# Antibody Fv variants against Helicobacter exodeoxyribonuclease VII small subunit

The target is the small subunit of Helicobacter exodeoxyribonuclease VII: MNKNKKNDNIKSDSFEDHLMIVQQYIEKLGDENITLHQSMEFYKEGMQTLKKAQKMLEDAKIRCQELKAQFDEQVDKKEV

The starting Fv, numbered sequentially along each chain: VH: QVQLQESGPGLVKPSETLSLTCTVSGFSISDYDHHWVRQAPGKGLEWLGVIDRDGDTEYNTPFTSRLTISVDTSKNQFSLKLSSVTAADTAVYYCARGFGKASPYWGQGTLVTVSS VL: EIVLTQSPDFQSVTPKEKVTITCRASQSVYIFLHWYQQKPDQSPKLLIKHGDSLVSGIPSRFSGSGSGTDFTLTINSLEAEDAATYYCQQTSVYPFTFGQGTKLEIK

Co-folded model of the target and the binder:
């Protein structure tokens, strides 16, 4: 039995949280004292975080389309 | 429901290879970074390494020659192998899922004792 | 390697009082500093991520502050269940590192 019940309640970060993280990686990339290896790591992590944020937007778009379809169905049922 | 569960032998002989598996559920293993962390009895937390979403690994400096972290997406598992163990490798081993490099989800931990 | 130094190592505290734990990094970790709580025989539990962001489901009496090198975890009104060991972790550069831990006990 898994005893990590508190971990099971932790929610994913918000879209805004993802953008904040991306901004921090942009700041790290601007530091004159980083190595090439660090630059590649920060770029990779920033891009992976941005891709996650982009997926969140895509999922939100799909949900909006689903809600619009439900709303349009309700309006059509109220034919004048 | 996100869950992580460590499994493997609790006793390993010196000089042999410690092998642990973390079985995950509630998410696609390829969408997140996966970490191993250990804690010797009465001591603090020690980060061992990570395998990221692209399959790239990073290991803590003392372990670079002995540690392998790998993933099996078909089984929703990731694994740790630590070779040439000594009594100093006795610890509770945790697997964890990362996000934004923080680790919000942890397994329950498994004690591995290195003893003759 | 970035060294994280926590203060204090140990603190005995009266319930309902304010507790402050600090974590100092040997070089800037930007916002990539996180706080964990660990009770005996349990896995670490993430409390605060990215310096000051409270994790969903964590009581609001916990708060974090700081960026760069100096970080603080605050428990505004200590409860009995807050007796635990607290760790900071940096994830700015590899290898990731933890502070040595701060053990809180109830008087």
């Amino acid at each position: 039995m898994n005893k990590n019940k508190k971990n099971d309640n932790i929610k994913s970060d918000s879209f805004e949280d993802h953008l904040m993280i991306v901004q921090q990686y942009i700041e790290k990339l601007g530091d004159e004292n980083i190595t090439l290896h660090q630059s590649m790591e920060f770029y990779k992590e920033g891009m992976q975080t941005l891709k996650k944020a982009q997926k969140m937007l895509e999922d939100a778009k799909i949900r909006c389309q689903e809600l619009k379809a439900q709303f349009d169905e309700q309006v059509d049922k109220k034919e004048v | 429901q996100v869950q992580l569960q460590e499994s493997g032998p609790g006793l390993v002989k010196p000089s042999e290879t410690l092998s642990l598996t973390c079985t995950v559920s509630g998410f696609s293993i390829s969408d997140y970074d996966h970490h191993w962390v250990r804690q010797a009895p009465g001591k603090g937390l020690e980060w061992l390494g990570v395998i990221d979403r692209d399959g790239d690994t990073e290991y803590n400096t003392p372990f670079t020659s002995r540690l392998t972290i790998s993933v099996d997406t078909s089984k929703n598992q990731f694994s740790l192998k630590l070779s040439s163990v000594t009594a100093a490798d006795t610890a509770v081993y945790y697997c964890a899922r990362g996000f934004g490099k923080a680790s919000p989800y942890w397994g329950q931990g498994t004690l591995v004792t290195v003893s003759s | 390697e970035i060294v994280l130094t926590q203060s204090p190592d140990f603190q005995s505290v009266t319930p309902k009082e304010k507790v402050t734990i600090t974590c100092r990094a040997s070089q800037s970790v930007y916002i990539f500093l996180h706080w964990y709580q660990q009770k005996p025989d349990q896995s670490p539990k993430l409390l605060i991520k990215h310096g000051d962001s409270l994790v969903s489901g964590i009581p609001s009496r916990f708060s974090g502050s700081g960026s760069g090198t100096d970080f603080t975890l605050t428990i505004n009104s200590l409860e009995a269940e807050d007796a635990a060991t607290y760790y900071c972790q940096q994830t700015s550069v590899y290898p990731f590192t933890f502070g040595q831990g701060t053990k809180l006990e109830i008087k």

All structures are computed, and every change in binding reflects how a prediction model scores the interface, not a measurement.

## 1. H:D31N and L:V93W

On the heavy chain (H:), H:D31 in CDR-H1 has no stable target contact. On the light chain (L:), L:V93 in CDR-L3 rests against F42 (target residues carry no prefix). The candidate is a better predicted binder than the start and becomes the incumbent.

The pose shifts, L:W93 covers D31, I34 and F42, and L:V55 leaves I10. H:N31 still has no partner, so the broad indole is the likelier cause, though neither mutation is tested alone.

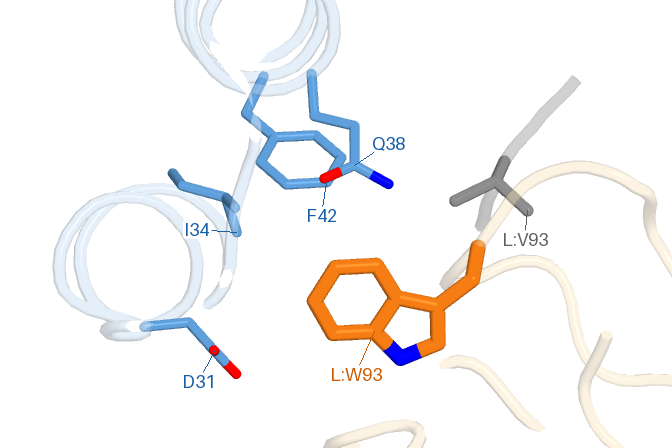
L:V93W, with the old side chain gray, the new one orange, and target D31, I34, Q38 and F42 blue. Here and below, any dashes link polar atoms that lie close in one sampled model; the discussion ignores those that don't recur across predictions.

## 2. L:I31L and L:W93H

L:I31 in CDR-L1 lies against M20 and Q24, with a backbone hydrogen bond to Q24, while L:W93 touches D31, I34 and F42. The pair ranks far lower than the incumbent and is dropped.

No reliable pose emerges. Histidine may be too small and polar to replace the indole, but the leucine could also contribute.

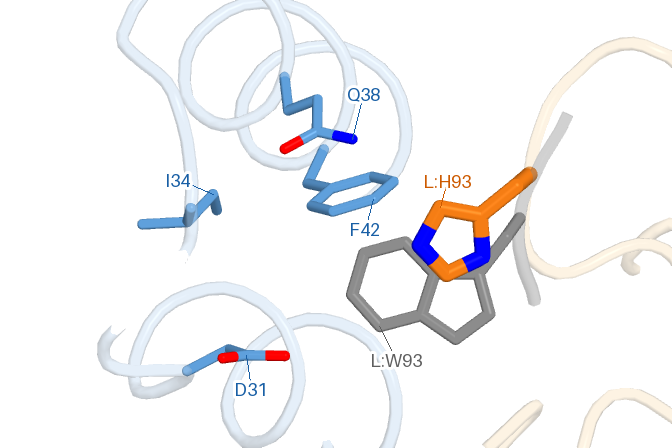
L:W93H beside target D31, I34, Q38 and F42.

## 3. H:G100L

H:G100 in CDR-H3 has no side chain and no lasting contact. With leucine here, the candidate is far superior by the score and takes over as incumbent.

H:L100 meets D17, H18 and I21. As the pose adjusts, H:F99 gains contact with H18, and L:K49 switches its salt bridge from D13 to D17. Leucine probably fills space that glycine leaves empty, burying nonpolar surface against the helix.

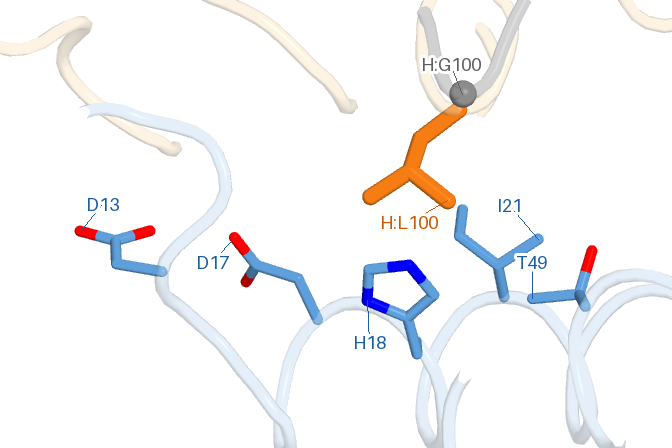
H:G100L among target D13, D17, H18, I21 and T49.

## 4. L:S92K

L:S92 in CDR-L3 holds K28 through backbone and side-chain hydrogen bonding. Lysine makes a far poorer predicted binder, so serine stays.

The model cannot place this candidate with confidence. Plausibly, trading a small hydroxyl for a long cation both removes a hydrogen bond and repels K28.

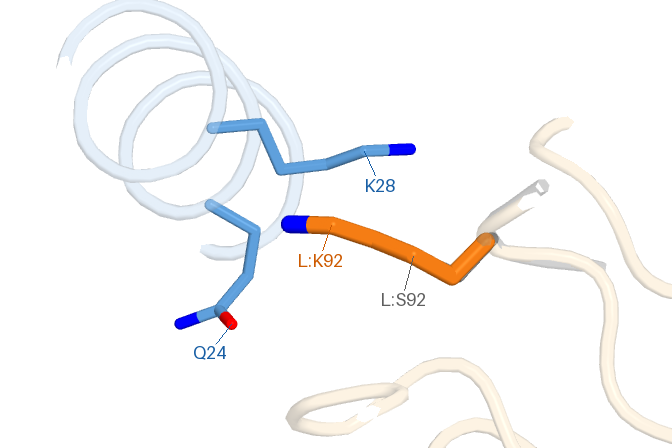
L:S92K laid onto the incumbent's pose, near target Q24 and K28.

## 5. L:Y30L and L:F32Y

In CDR-L1, L:Y30 leans on E27 and K28 and hydrogen-bonds to target D31, while L:F32 sits among I21, Q24, Y25 and K28. The candidate ranks far lower and is set aside.

Its pose is uncertain. Leucine gives up a ring and a hydroxyl, and the hydroxyl added at L:32 may crowd a snug site. The two effects cannot be separated.

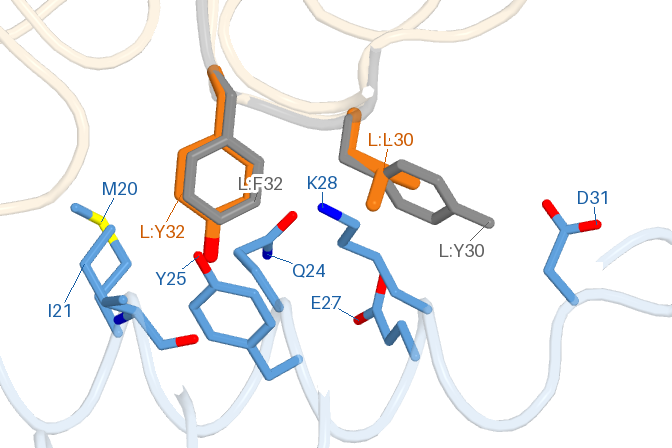
L:Y30L and L:F32Y overlaid on the incumbent's pose, with target I21, Q24, Y25, E27, K28 and D31.

## 6. H:R97K and L:I31V

H:R97 in CDR-H3 makes no persistent contact, and L:I31 touches M20 and Q24. The candidate ranks about level with the incumbent, which remains.

H:K97 likewise has no partner. L:V31 reaches the same residues as isoleucine, suggesting that a smaller beta-branched side chain suffices.

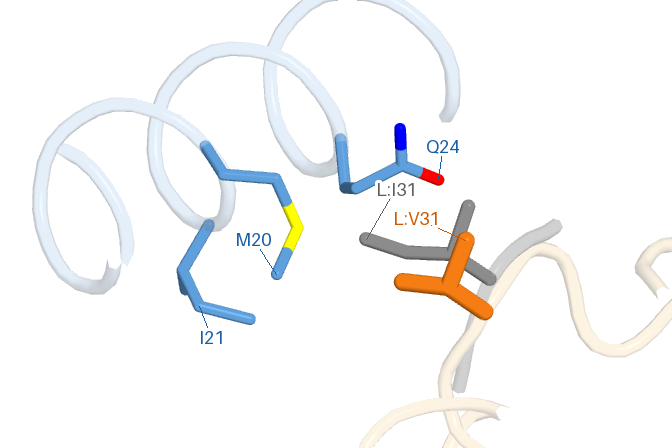
L:I31V next to target M20, I21 and Q24.

## 7. H:G26R

H:G26 in CDR-H1 does not engage the target. Arginine is neither superior nor inferior by the score and is not kept. It finds no contact either, apparently lying too far away for its charge to matter.

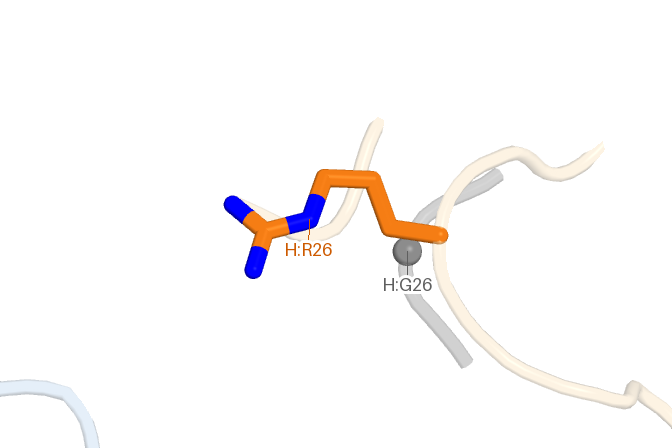
H:G26R, with the old binder laid onto the new pose and no target residue near enough to draw.

## 8. H:R97K

H:R97, which lacks a regular target partner, now mutates alone. Predicted binding is about the same, and the incumbent stands. Lysine preserves the charge and adds no contact, which implies that candidate 6 does not hide two opposing effects.

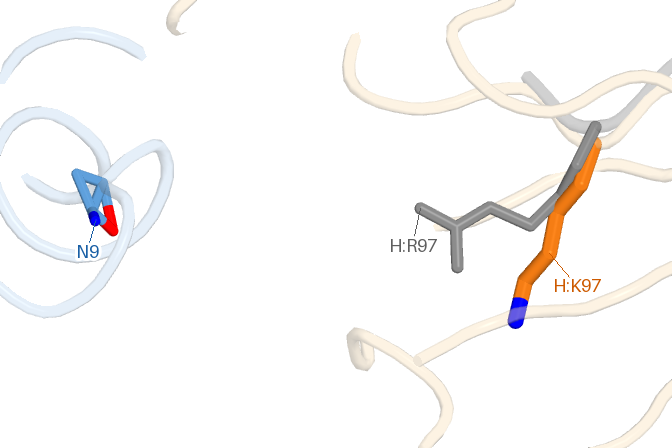
H:R97K with target N9.

## 9. H:D52Y and L:Y30N

H:D52 in CDR-H2 forms a salt bridge with K44, though it also lies near the like-charged E45. L:Y30 contacts E27, K28 and D31. Together the mutations give a far poorer predicted binder, and neither is retained.

There is no dependable pose to inspect. Losing the salt bridge, crowding CDR-H2 or removing the light-chain ring could each outweigh any relief of repulsion.

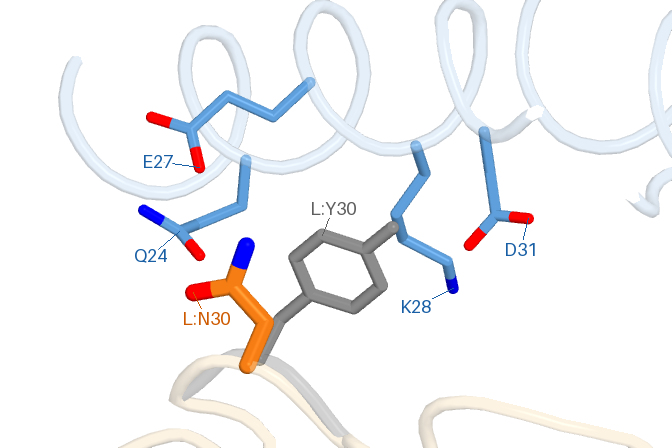
L:Y30N superposed on the incumbent's pose, with target Q24, E27, K28 and D31.

## 10. L:Y30K

This mutation isolates the tyrosine that lies along E27 and K28 and bonds to D31. The candidate is far inferior by the score and is discarded.

Its placement is unresolved. Although E27 and D31 are acidic, a flexible lysine probably cannot replace the ring's flat packing surface, and it may repel K28.

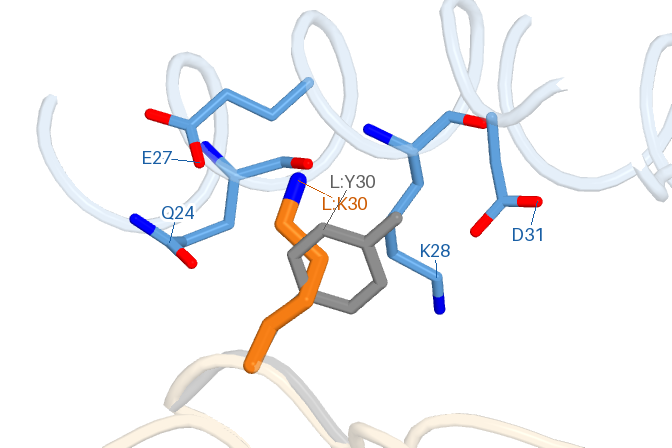
L:Y30K laid onto the incumbent's pose, beside target Q24, E27, K28 and D31.

## 11. H:D54E

H:D54 in CDR-H2 pairs with the charge of K44 and hydrogen-bonds to Q48. Glutamate leaves the rank essentially unchanged, and aspartate is kept.

H:E54 holds Q48 but loses the salt bridge. That bridge may be dispensable because H:D52 and H:D56 also serve K44.

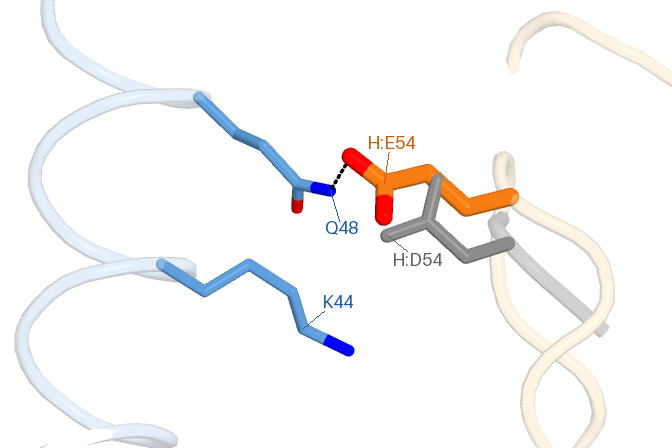
H:D54E with target K44 and Q48.

## 12. H:L100V and L:Y30D

H:L100 rests on D17, H18 and I21, and L:Y30 engages E27, K28 and D31. This candidate ranks far lower, leaving the incumbent in place.

The prediction settles on no trustworthy pose. Valine may fall short of the helix, while aspartate replaces a ring with negative charge near two target acids. Either could account for the drop.

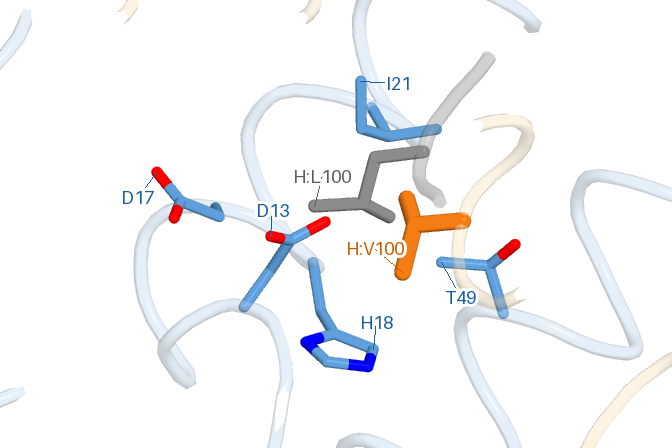
H:L100V among target D13, D17, H18, I21 and T49.

## 13. H:D54W and L:H50M

H:D54 bonds with K44 and Q48, and L:H50 in CDR-L2 touches M20 and I21. The result is a much poorer predicted binder and is not carried forward.

In a shifted pose, H:W54 lies across K44, E45 and Q48 without the former polar bonds. L:M50 reaches only I21, and H:L100 loses D17. A bulky ring may suit this charged patch badly, but thinner packing at L:50 is also a possible cause.

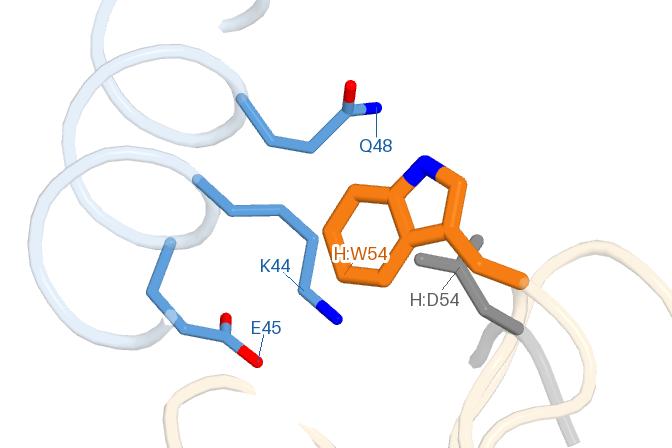
H:D54W beside target K44, E45 and Q48.

## 14. H:N31W and H:R53K

H:N31 only grazes K52, whereas H:R53 in CDR-H2 makes a salt bridge with E45 and a hydrogen bond to Q48. By the score the pair is far inferior, and the incumbent holds.

The modelled arrangement is unreliable. Lysine lacks the branched guanidinium that may let arginine engage both partners, and tryptophan might crowd the interface edge. Neither explanation is isolated.

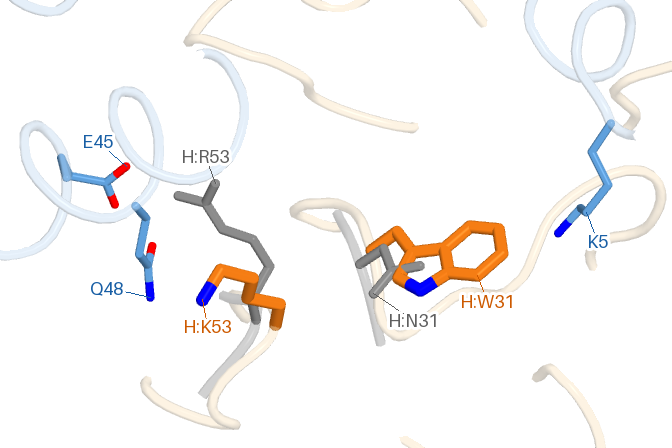
H:N31W and H:R53K overlaid on the incumbent's pose, with target K5, E45 and Q48.

## 15. H:F99Y

H:F99 in CDR-H3 sits against H18. With tyrosine the candidate ranks higher and becomes the incumbent.

H:Y99 hydrogen-bonds to H18 and packs against D13, H18 and K52. The pose moves: H:K101 gains packing against E45, H:L100 loses D17, and L:K49 returns from D17 to D13. The hydroxyl likely adds a polar anchor while preserving the ring's fit.

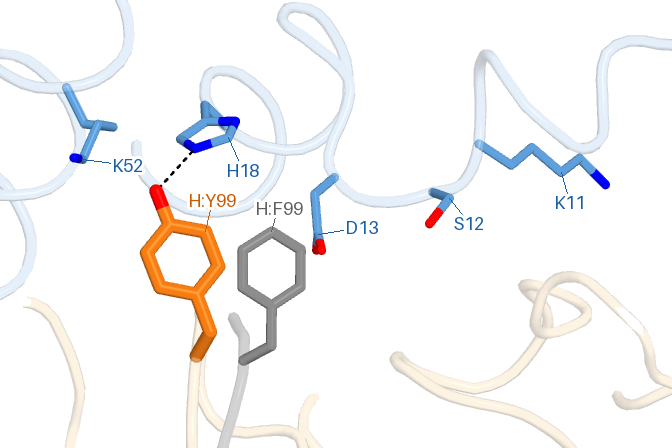
H:F99Y among target K11, S12, D13, H18 and K52.

## 16. L:I31L and L:K49I

L:I31 contacts M20 and Q24, and the framework residue L:K49 forms a salt bridge with D13. The candidate is a far poorer predicted binder and is dropped.

L:L31 keeps its packing and adds a backbone hydrogen bond to Q24, but L:I49 loses hold of the target. The missing salt bridge is the likelier cause, despite a new hydrogen bond from H:Y99 to D13. Still, both candidates carrying L:I31L fare badly, so leucine is not cleared.

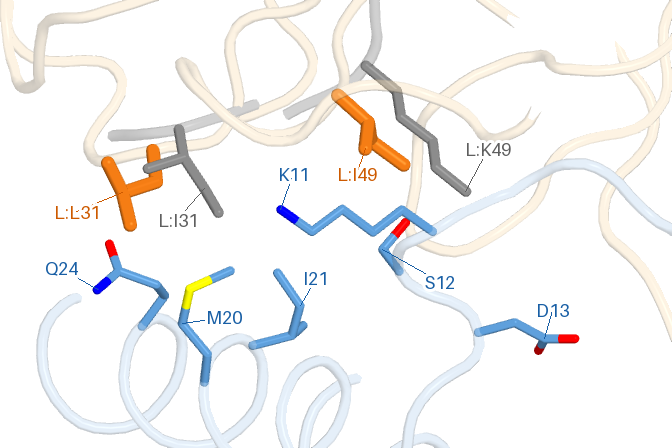
L:I31L and L:K49I with target K11, S12, D13, M20, I21 and Q24.

## 17. L:Y94G

L:Y94 in CDR-L3 lies against E41 and hydrogen-bonds to it. Glycine ranks lower, so tyrosine stays.

Those contacts vanish, and the heavy chain is affected too: H:R53 loses its bond to Q48, H:K101 loses its packing and salt bridge with E45, and H:E58 ends up near the like-charged E41. The tyrosine thus seems to support the surrounding polar network.

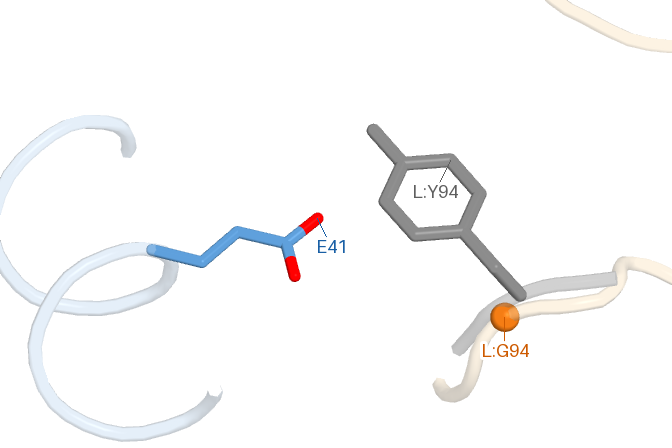
L:Y94G next to target E41.

## The final design and what the predictions favor

Candidate 15 is the best overall. It carries H:D31N, H:F99Y, H:G100L and L:V93W, ranks far higher than the start, and has a confidently predicted interface.

Its sequence: VH: QVQLQESGPGLVKPSETLSLTCTVSGFSISNYDHHWVRQAPGKGLEWLGVIDRDGDTEYNTPFTSRLTISVDTSKNQFSLKLSSVTAADTAVYYCARGYLKASPYWGQGTLVTVSS VL: EIVLTQSPDFQSVTPKEKVTITCRASQSVYIFLHWYQQKPDQSPKLLIKHGDSLVSGIPSRFSGSGSGTDFTLTINSLEAEDAATYYCQQTSWYPFTFGQGTKLEIK

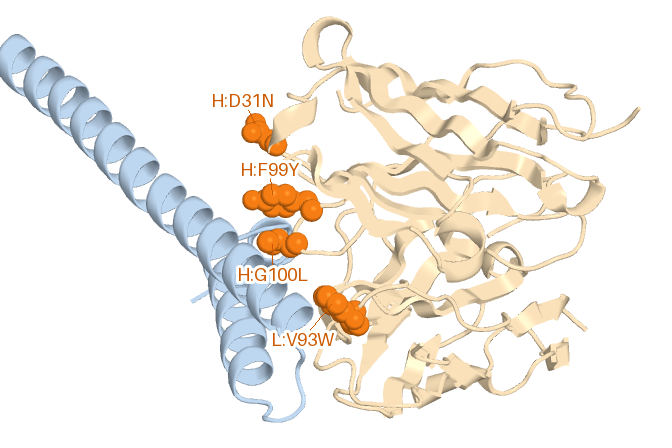
The whole final complex, with the target pale blue, the binder pale orange, and side chains that differ from the start as orange spheres.

Around D13, H18 and I21, the predictions favor leucine over glycine at H:100 and a hydrogen-bonding ring at H:99, the two gains shown by single mutations. A positive charge at L:49, facing D13, probably helps.

Along M20 to K28, they favor tyrosine at L:30 and a small hydrogen-bonding serine at L:92. Phenylalanine at L:32 and histidine at L:50 add packing, though neither is varied alone, and L:31 accepts isoleucine or valine.

From H37 to Q48, they favor aromatic rings beside complementary charges. L:W93 ends up against H37, Q38, E41 and F42, and L:Y94 holds E41. Acids at H:52, H:54 and H:56 surround K44, with glutamate tolerated at H:54, while H:R53 and H:K101 pair with E45.

The changes tried at H:26 and H:97, which lack target contacts, offer no predicted gain. The predictions argue against placing lysine beside K28, stripping the rings from L:30 or L:94, and, less certainly, exchanging salt bridges for hydrophobic bulk.